A tryptophan on one helix of a bacteriocin immunity protein from Loigolactobacillus lay at the centre of the site addressed by this 117-residue nanobody. Every structure and every effect on binding described here came from computation, not experiment.

The target: MMTKQVKVQQLELLTKWALADPAINTDVELVTLLREIQVAAVKGQLFYDDRQQFQPLVSRYTRQHQMRTPTVLTKLLALVRTPRAWSGL

The starting nanobody, numbered sequentially rather than by an antibody scheme: QVQLAESGGGLVQPGGSLRLSCSASGGTFDDFALGWYRQAPGKQRELVASINAFNSDATNYADSVKGRFTISRDNVEKRVYLEMNNLKPEDTAVYYCNAESLEGNYWGQGTQVTVSS

The tryptophan was the target's W17, and the binder surrounded it with A33 from CDR1, N52, A53 and F54 from CDR2, and E100 and L102 from CDR3. Each mutant was built on and compared with the reference, meaning the best design up to that point. All changes were in the binder, and the residues they touched were the target's.

The first mutant, N52->L, replaced an asparagine that lay against W17 and hydrogen-bonded to its backbone. The prediction was that engagement with the target would be severely impaired. No reliable pose emerged. Leucine cannot make that hydrogen bond, and in this version of the loop apparently nothing made up for it.

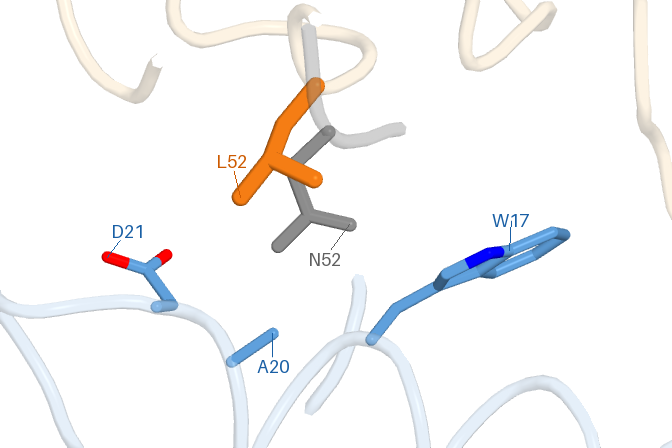
N52->L laid onto the reference pose near W17, A20 and D21, with the old side chain gray, the new one orange and target residues blue. Only one of the repeated predictions is pictured each time, with dashes for its possible hydrogen bonds; a bond that most other predictions lack is treated as absent in the text.

Next came N52->I, F54->W and S101->H. N52 held the backbone bond, F54 lay across W17, T71, V72 and K75, and S101 only grazed L13 and W17. Together they appeared to disfavor binding strongly in the model. I52 touched W17 without the bond, while W54 hydrogen-bonded to D21 but let go of T71 and K75. The binder's F32 came in against L14, W17 and K75 and other contacts dropped away, suggesting a rearranged interface that no single change could be blamed for.

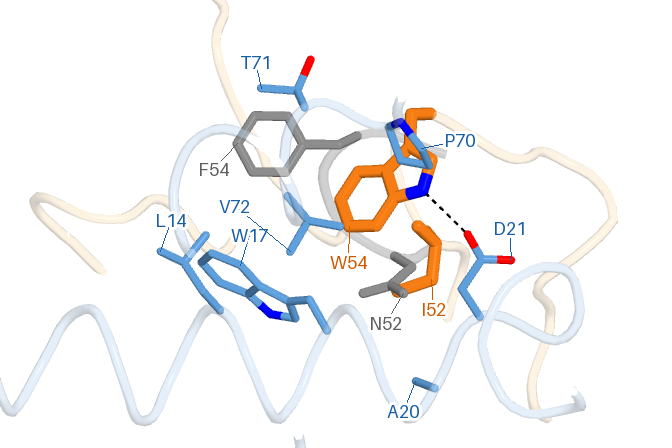
F54->W and N52->I beside target W17, D21, T71 and V72.

E100->Y exchanged a glutamate that rested on L13 and W17 and formed a salt bridge with K16. Predicted binding went down sharply, and the complex could not be modelled with confidence. Losing the charge pair probably mattered, although the bulk of the ring may have contributed.

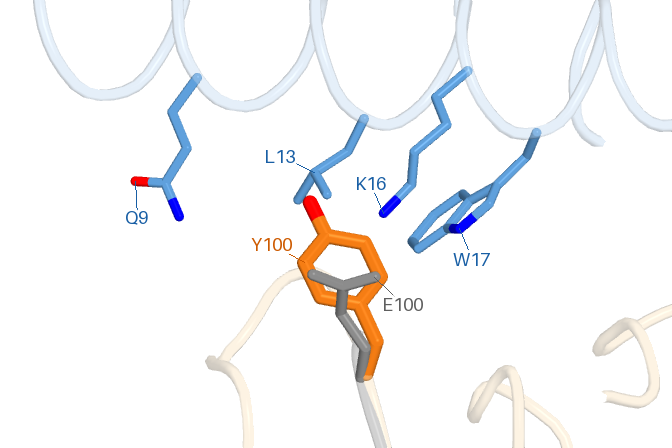
E100->Y laid onto the reference pose near target L13, K16 and W17.

D57->G altered a CDR2 residue with no steady hold on the target. For this variant the computed affinity improved, and it became the reference. G57 made no lasting contact either, but F54 now reached L14, while N55 and A58 released D21. Glycine may have let the loop settle differently, or removing an acid may have helped near the acidic D21.

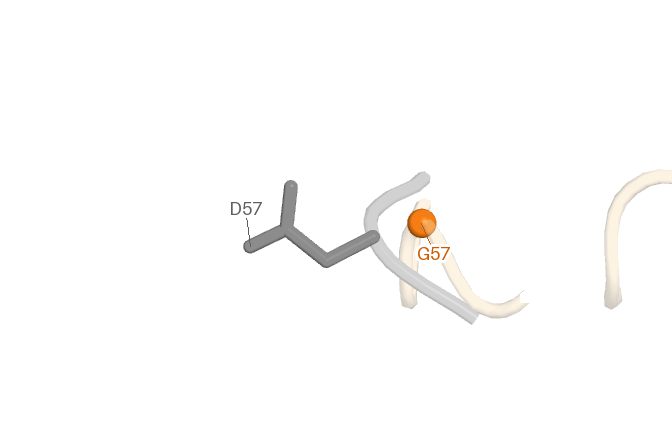
D57->G, with no target residue close enough to draw.

N52->F, F54->S and A58->Y then altered the backbone-bonding asparagine, the phenylalanine spanning five target residues, and an alanine now resting on P22. Applied to the reference, the set was predicted to disfavor binding heavily. It gave no dependable pose. Stripping the ring from 54 while adding rings at 52 and 58 plausibly spoiled the fit, but the effects could not be separated.

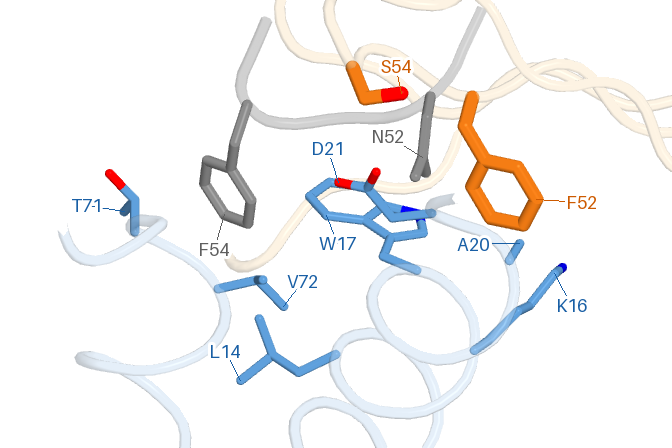
N52->F and F54->S near target L14, W17, D21 and V72.

D30->R reversed a charge in CDR1, at a position that did not consistently touch the target. Placed in the reference, it left predicted binding about where it was and was not kept. The arginine found no steady partner either, presumably explaining the indifference.

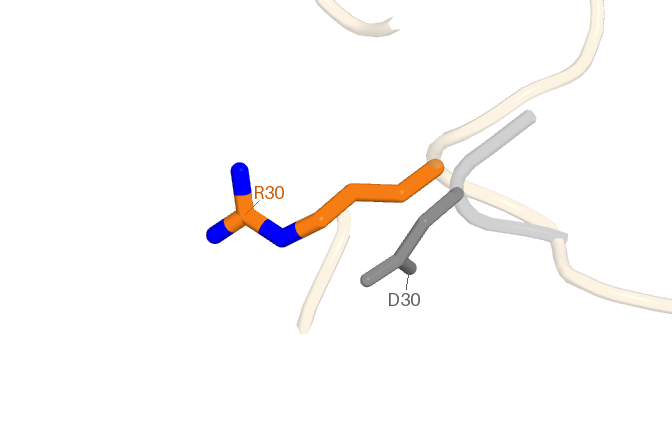
D30->R, with no target residue within drawing range.

A53->S added a hydroxyl to an alanine that sat against W17. With it, the binder's engagement was expected to be badly impaired. The model no longer placed the binder confidently. For so small a change, that suggested a polar group was unwelcome against the tryptophan.

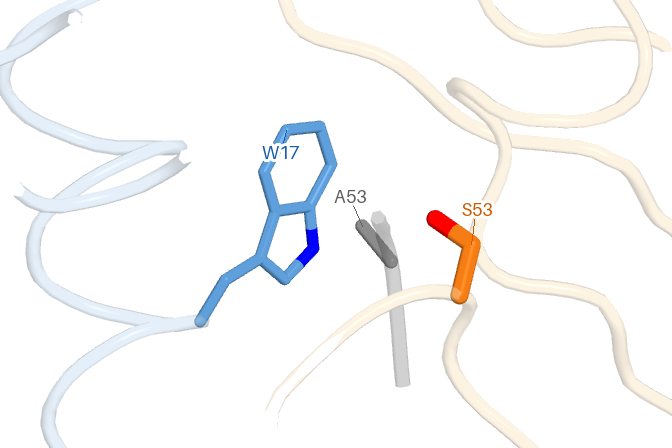
A53->S laid onto the reference pose beside target W17.

L102->F enlarged the CDR3 leucine nestled among Q10, L13, L14, W17 and K75. Taken on its own, it appeared to disfavor binding strongly in the prediction. Yet F102 touched the same five residues, and A58 regained D21. The contacts did not explain the loss; perhaps the flat ring fitted less snugly than the branched leucine.

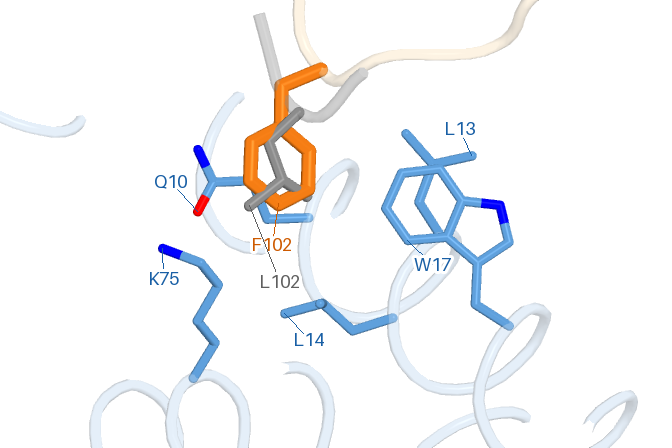
L102->F among target Q10, L13, L14, W17 and K75.

The following mutant combined S56->G and S101->Y, at serines that only brushed D21 and the L13/W17 pair respectively, with L102->F at the well-surrounded leucine. Modelled binding went down steeply, with no trustworthy pose. Since F102 had been costly alone, this said little about the serines.

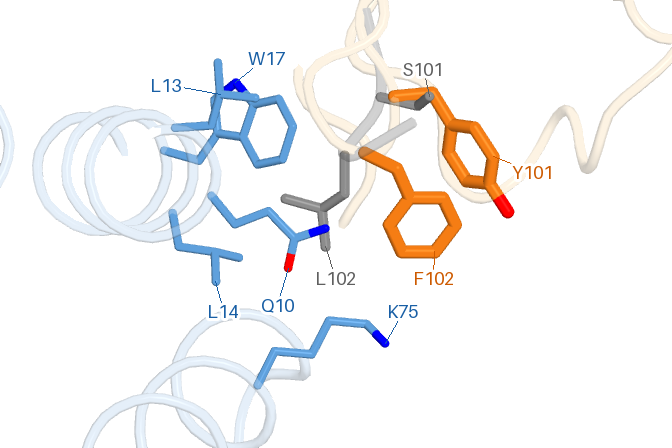
L102->F and S101->Y laid onto the reference pose near target L13, L14 and W17.

A33->M, F54->G and E100->D changed three residues that touched W17, the last also paired with K16. For this variant the predicted affinity declined drastically, and no convincing complex formed. Glycine removed the broad aromatic contact, aspartate shortened the reach toward K16, and methionine may have crowded W17. Any of these could have been responsible.

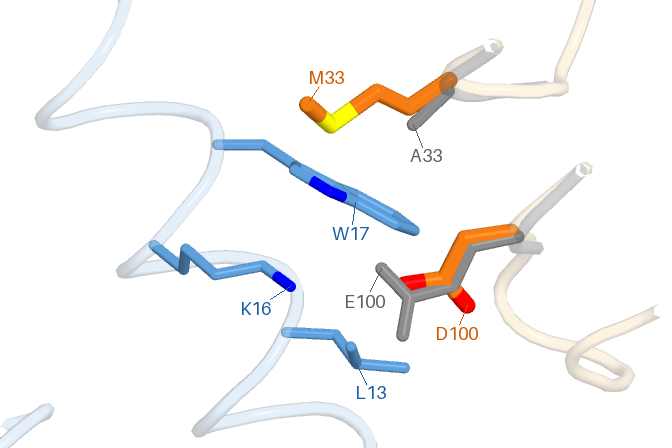
E100->D and A33->M laid onto the reference pose near target L13, K16 and W17.

A33->L changed only the CDR1 alanine that met W17. Applied to the reference, it was computed to disfavor binding greatly, leaving the pose uncertain. The likeliest reading was that the tryptophan left room for little more than a methyl group.

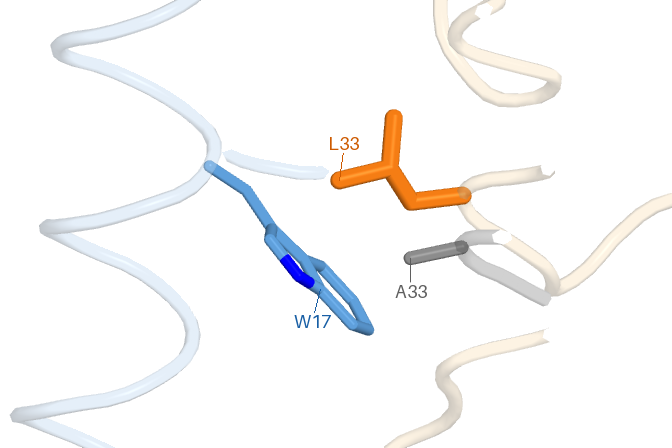
A33->L next to target W17.

L102->N put an amide of similar size in place of the leucine lying against L13, L14 and W17. It shifted predicted binding very unfavorably, and the binder found no settled position. Given the phenylalanine result, this spot seemed to need both leucine's greasiness and its shape.

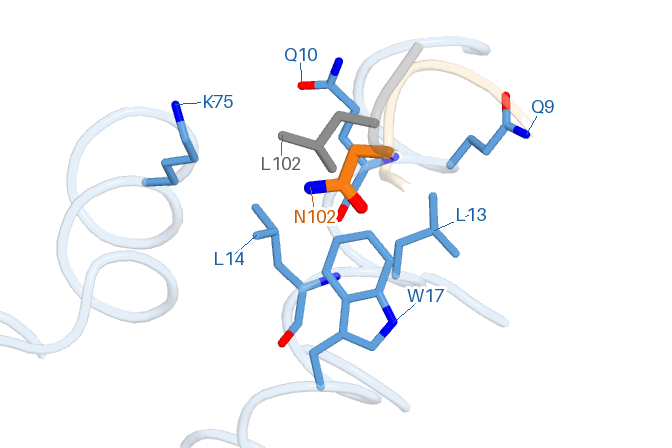
L102->N laid onto the reference pose among target Q10, L13, L14 and W17.

T28->S, A33->F and N52->L combined a CDR1 position lacking steady contacts with two that touched W17. If the binder took on all three, the model indicated, engagement would be greatly impaired. F33 still met W17, but L52 lay on D21 instead, A53 lost W17, and F54 lost L14 and T71. New contacts, N55 with P70 and a hydrogen bond from E100 to W17, evidently did not compensate. CDR2 seemed to have been displaced.

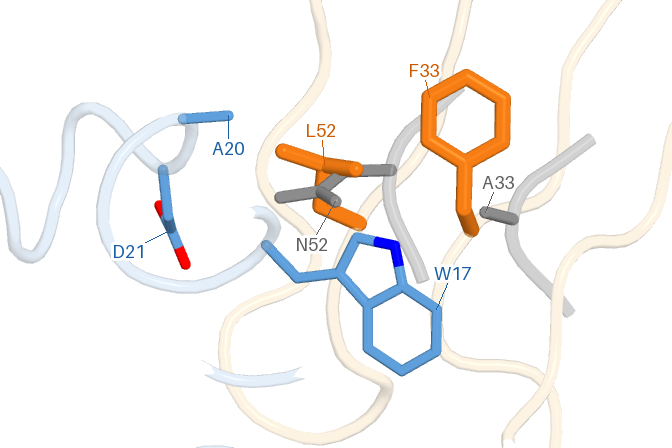
N52->L and A33->F near target W17, A20 and D21.

N52->S shortened the side chain that bonded to the W17 backbone. Taken alone, it appeared to disfavor predicted binding, clearly but less severely than the earlier losses. S52 merely grazed D21, although E100 picked up a hydrogen bond to W17. Serine was probably too short to supply either asparagine's bond or its packing.

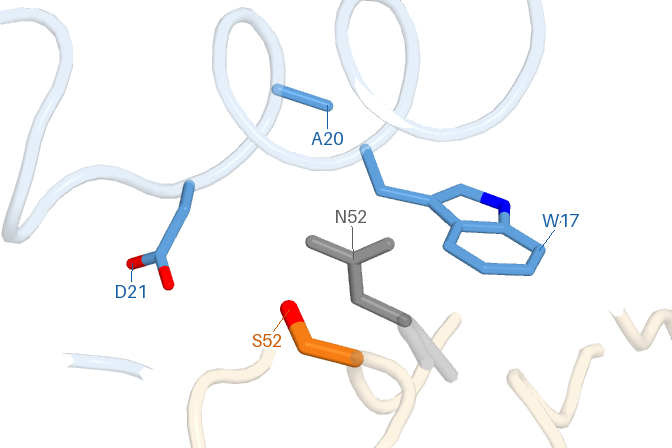
N52->S near target W17, A20 and D21.

S101->K lengthened the CDR3 serine that sat at the margin of L13 and W17. Computed binding went down sharply, without a reliable pose. The serine's slight contacts offered no explanation, though a positive charge might have competed with the target's K16 for E100 or disturbed the loop.

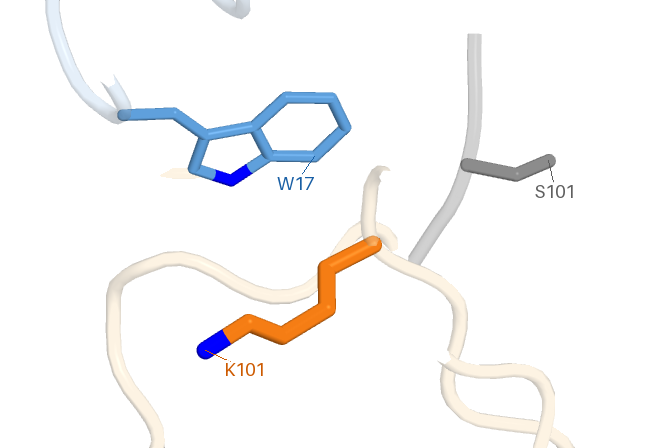
S101->K near target W17.

D30->R, N52->L and A53->P brought together the non-contacting CDR1 aspartate, the backbone-bonding asparagine and the adjacent alanine on W17. For this variant the predicted affinity improved, and it became the reference with all three changes. L52 lay against W17, A20 and D21, P53 kept the contact with W17, and S56 gained a hydrogen bond to D21. R30 still had no steady partner. Proline may have shaped the loop so that leucine's wider packing outweighed the lost bond. That remained an inference, since P53 was never tried alone, and N52->L had been tried alone only before D57->G.

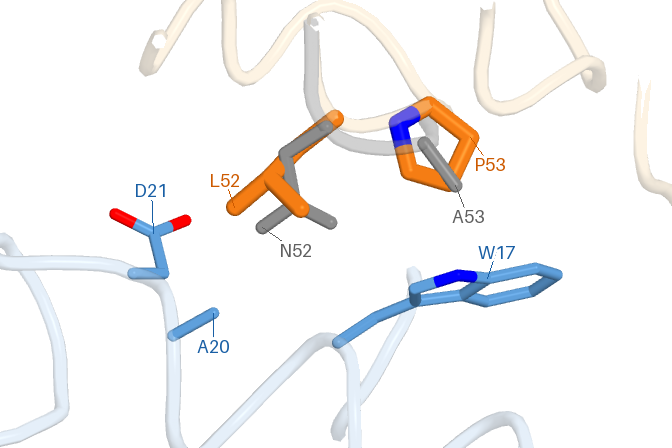
N52->L and A53->P beside target W17, A20 and D21.

P53->Y swapped the proline resting on W17 for a large aromatic residue. Applied to the new reference, it was predicted to disfavor binding heavily, and no confident placement survived. Tyrosine was probably too big for the space, and it also removed proline's restraint on the backbone.

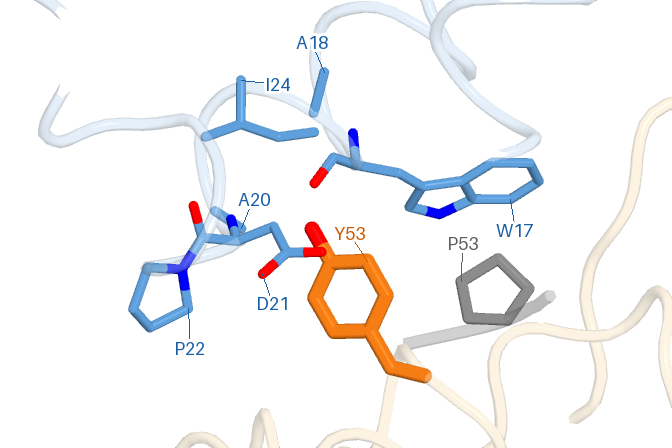
P53->Y laid onto the reference pose near target W17, A20, D21 and P22.

The best design overall therefore carried D30->R, N52->L, A53->P and D57->G. It had a confidently modelled interface and was predicted to bind far better than the start.

Its sequence: QVQLAESGGGLVQPGGSLRLSCSASGGTFRDFALGWYRQAPGKQRELVASILPFNSGATNYADSVKGRFTISRDNVEKRVYLEMNNLKPEDTAVYYCNAESLEGNYWGQGTQVTVSS

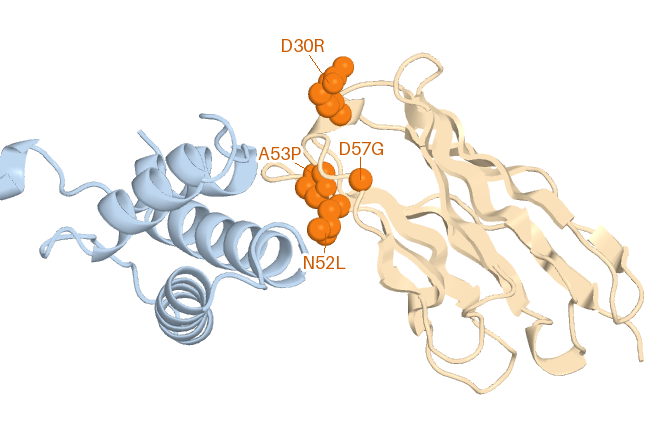
The whole final complex, with the target pale blue, the binder pale orange and side chains that differ from the start as orange spheres.

What the predictions favored against this target was a close, mostly nonpolar collar around W17. That meant small residues at binder positions 33 and 53 (alanine at 33, alanine or proline at 53) and leucine at 102, against L13 and L14. Glutamate at 100 paired with K16, and phenylalanine at 54 reached L14, T71, V72 and K75, although 54 was never varied alone. Position 52 suited either asparagine, bonding to the W17 backbone, or leucine, which was favored only alongside P53, R30 and G57. Glycine at 57 helped without steady contact, and S56 ended up bonding to D21. The predictions argued against bulk at 33 or 53, serine at 52 or 53, tyrosine at 100, lysine at 101, and either an aromatic ring or an amide at 102.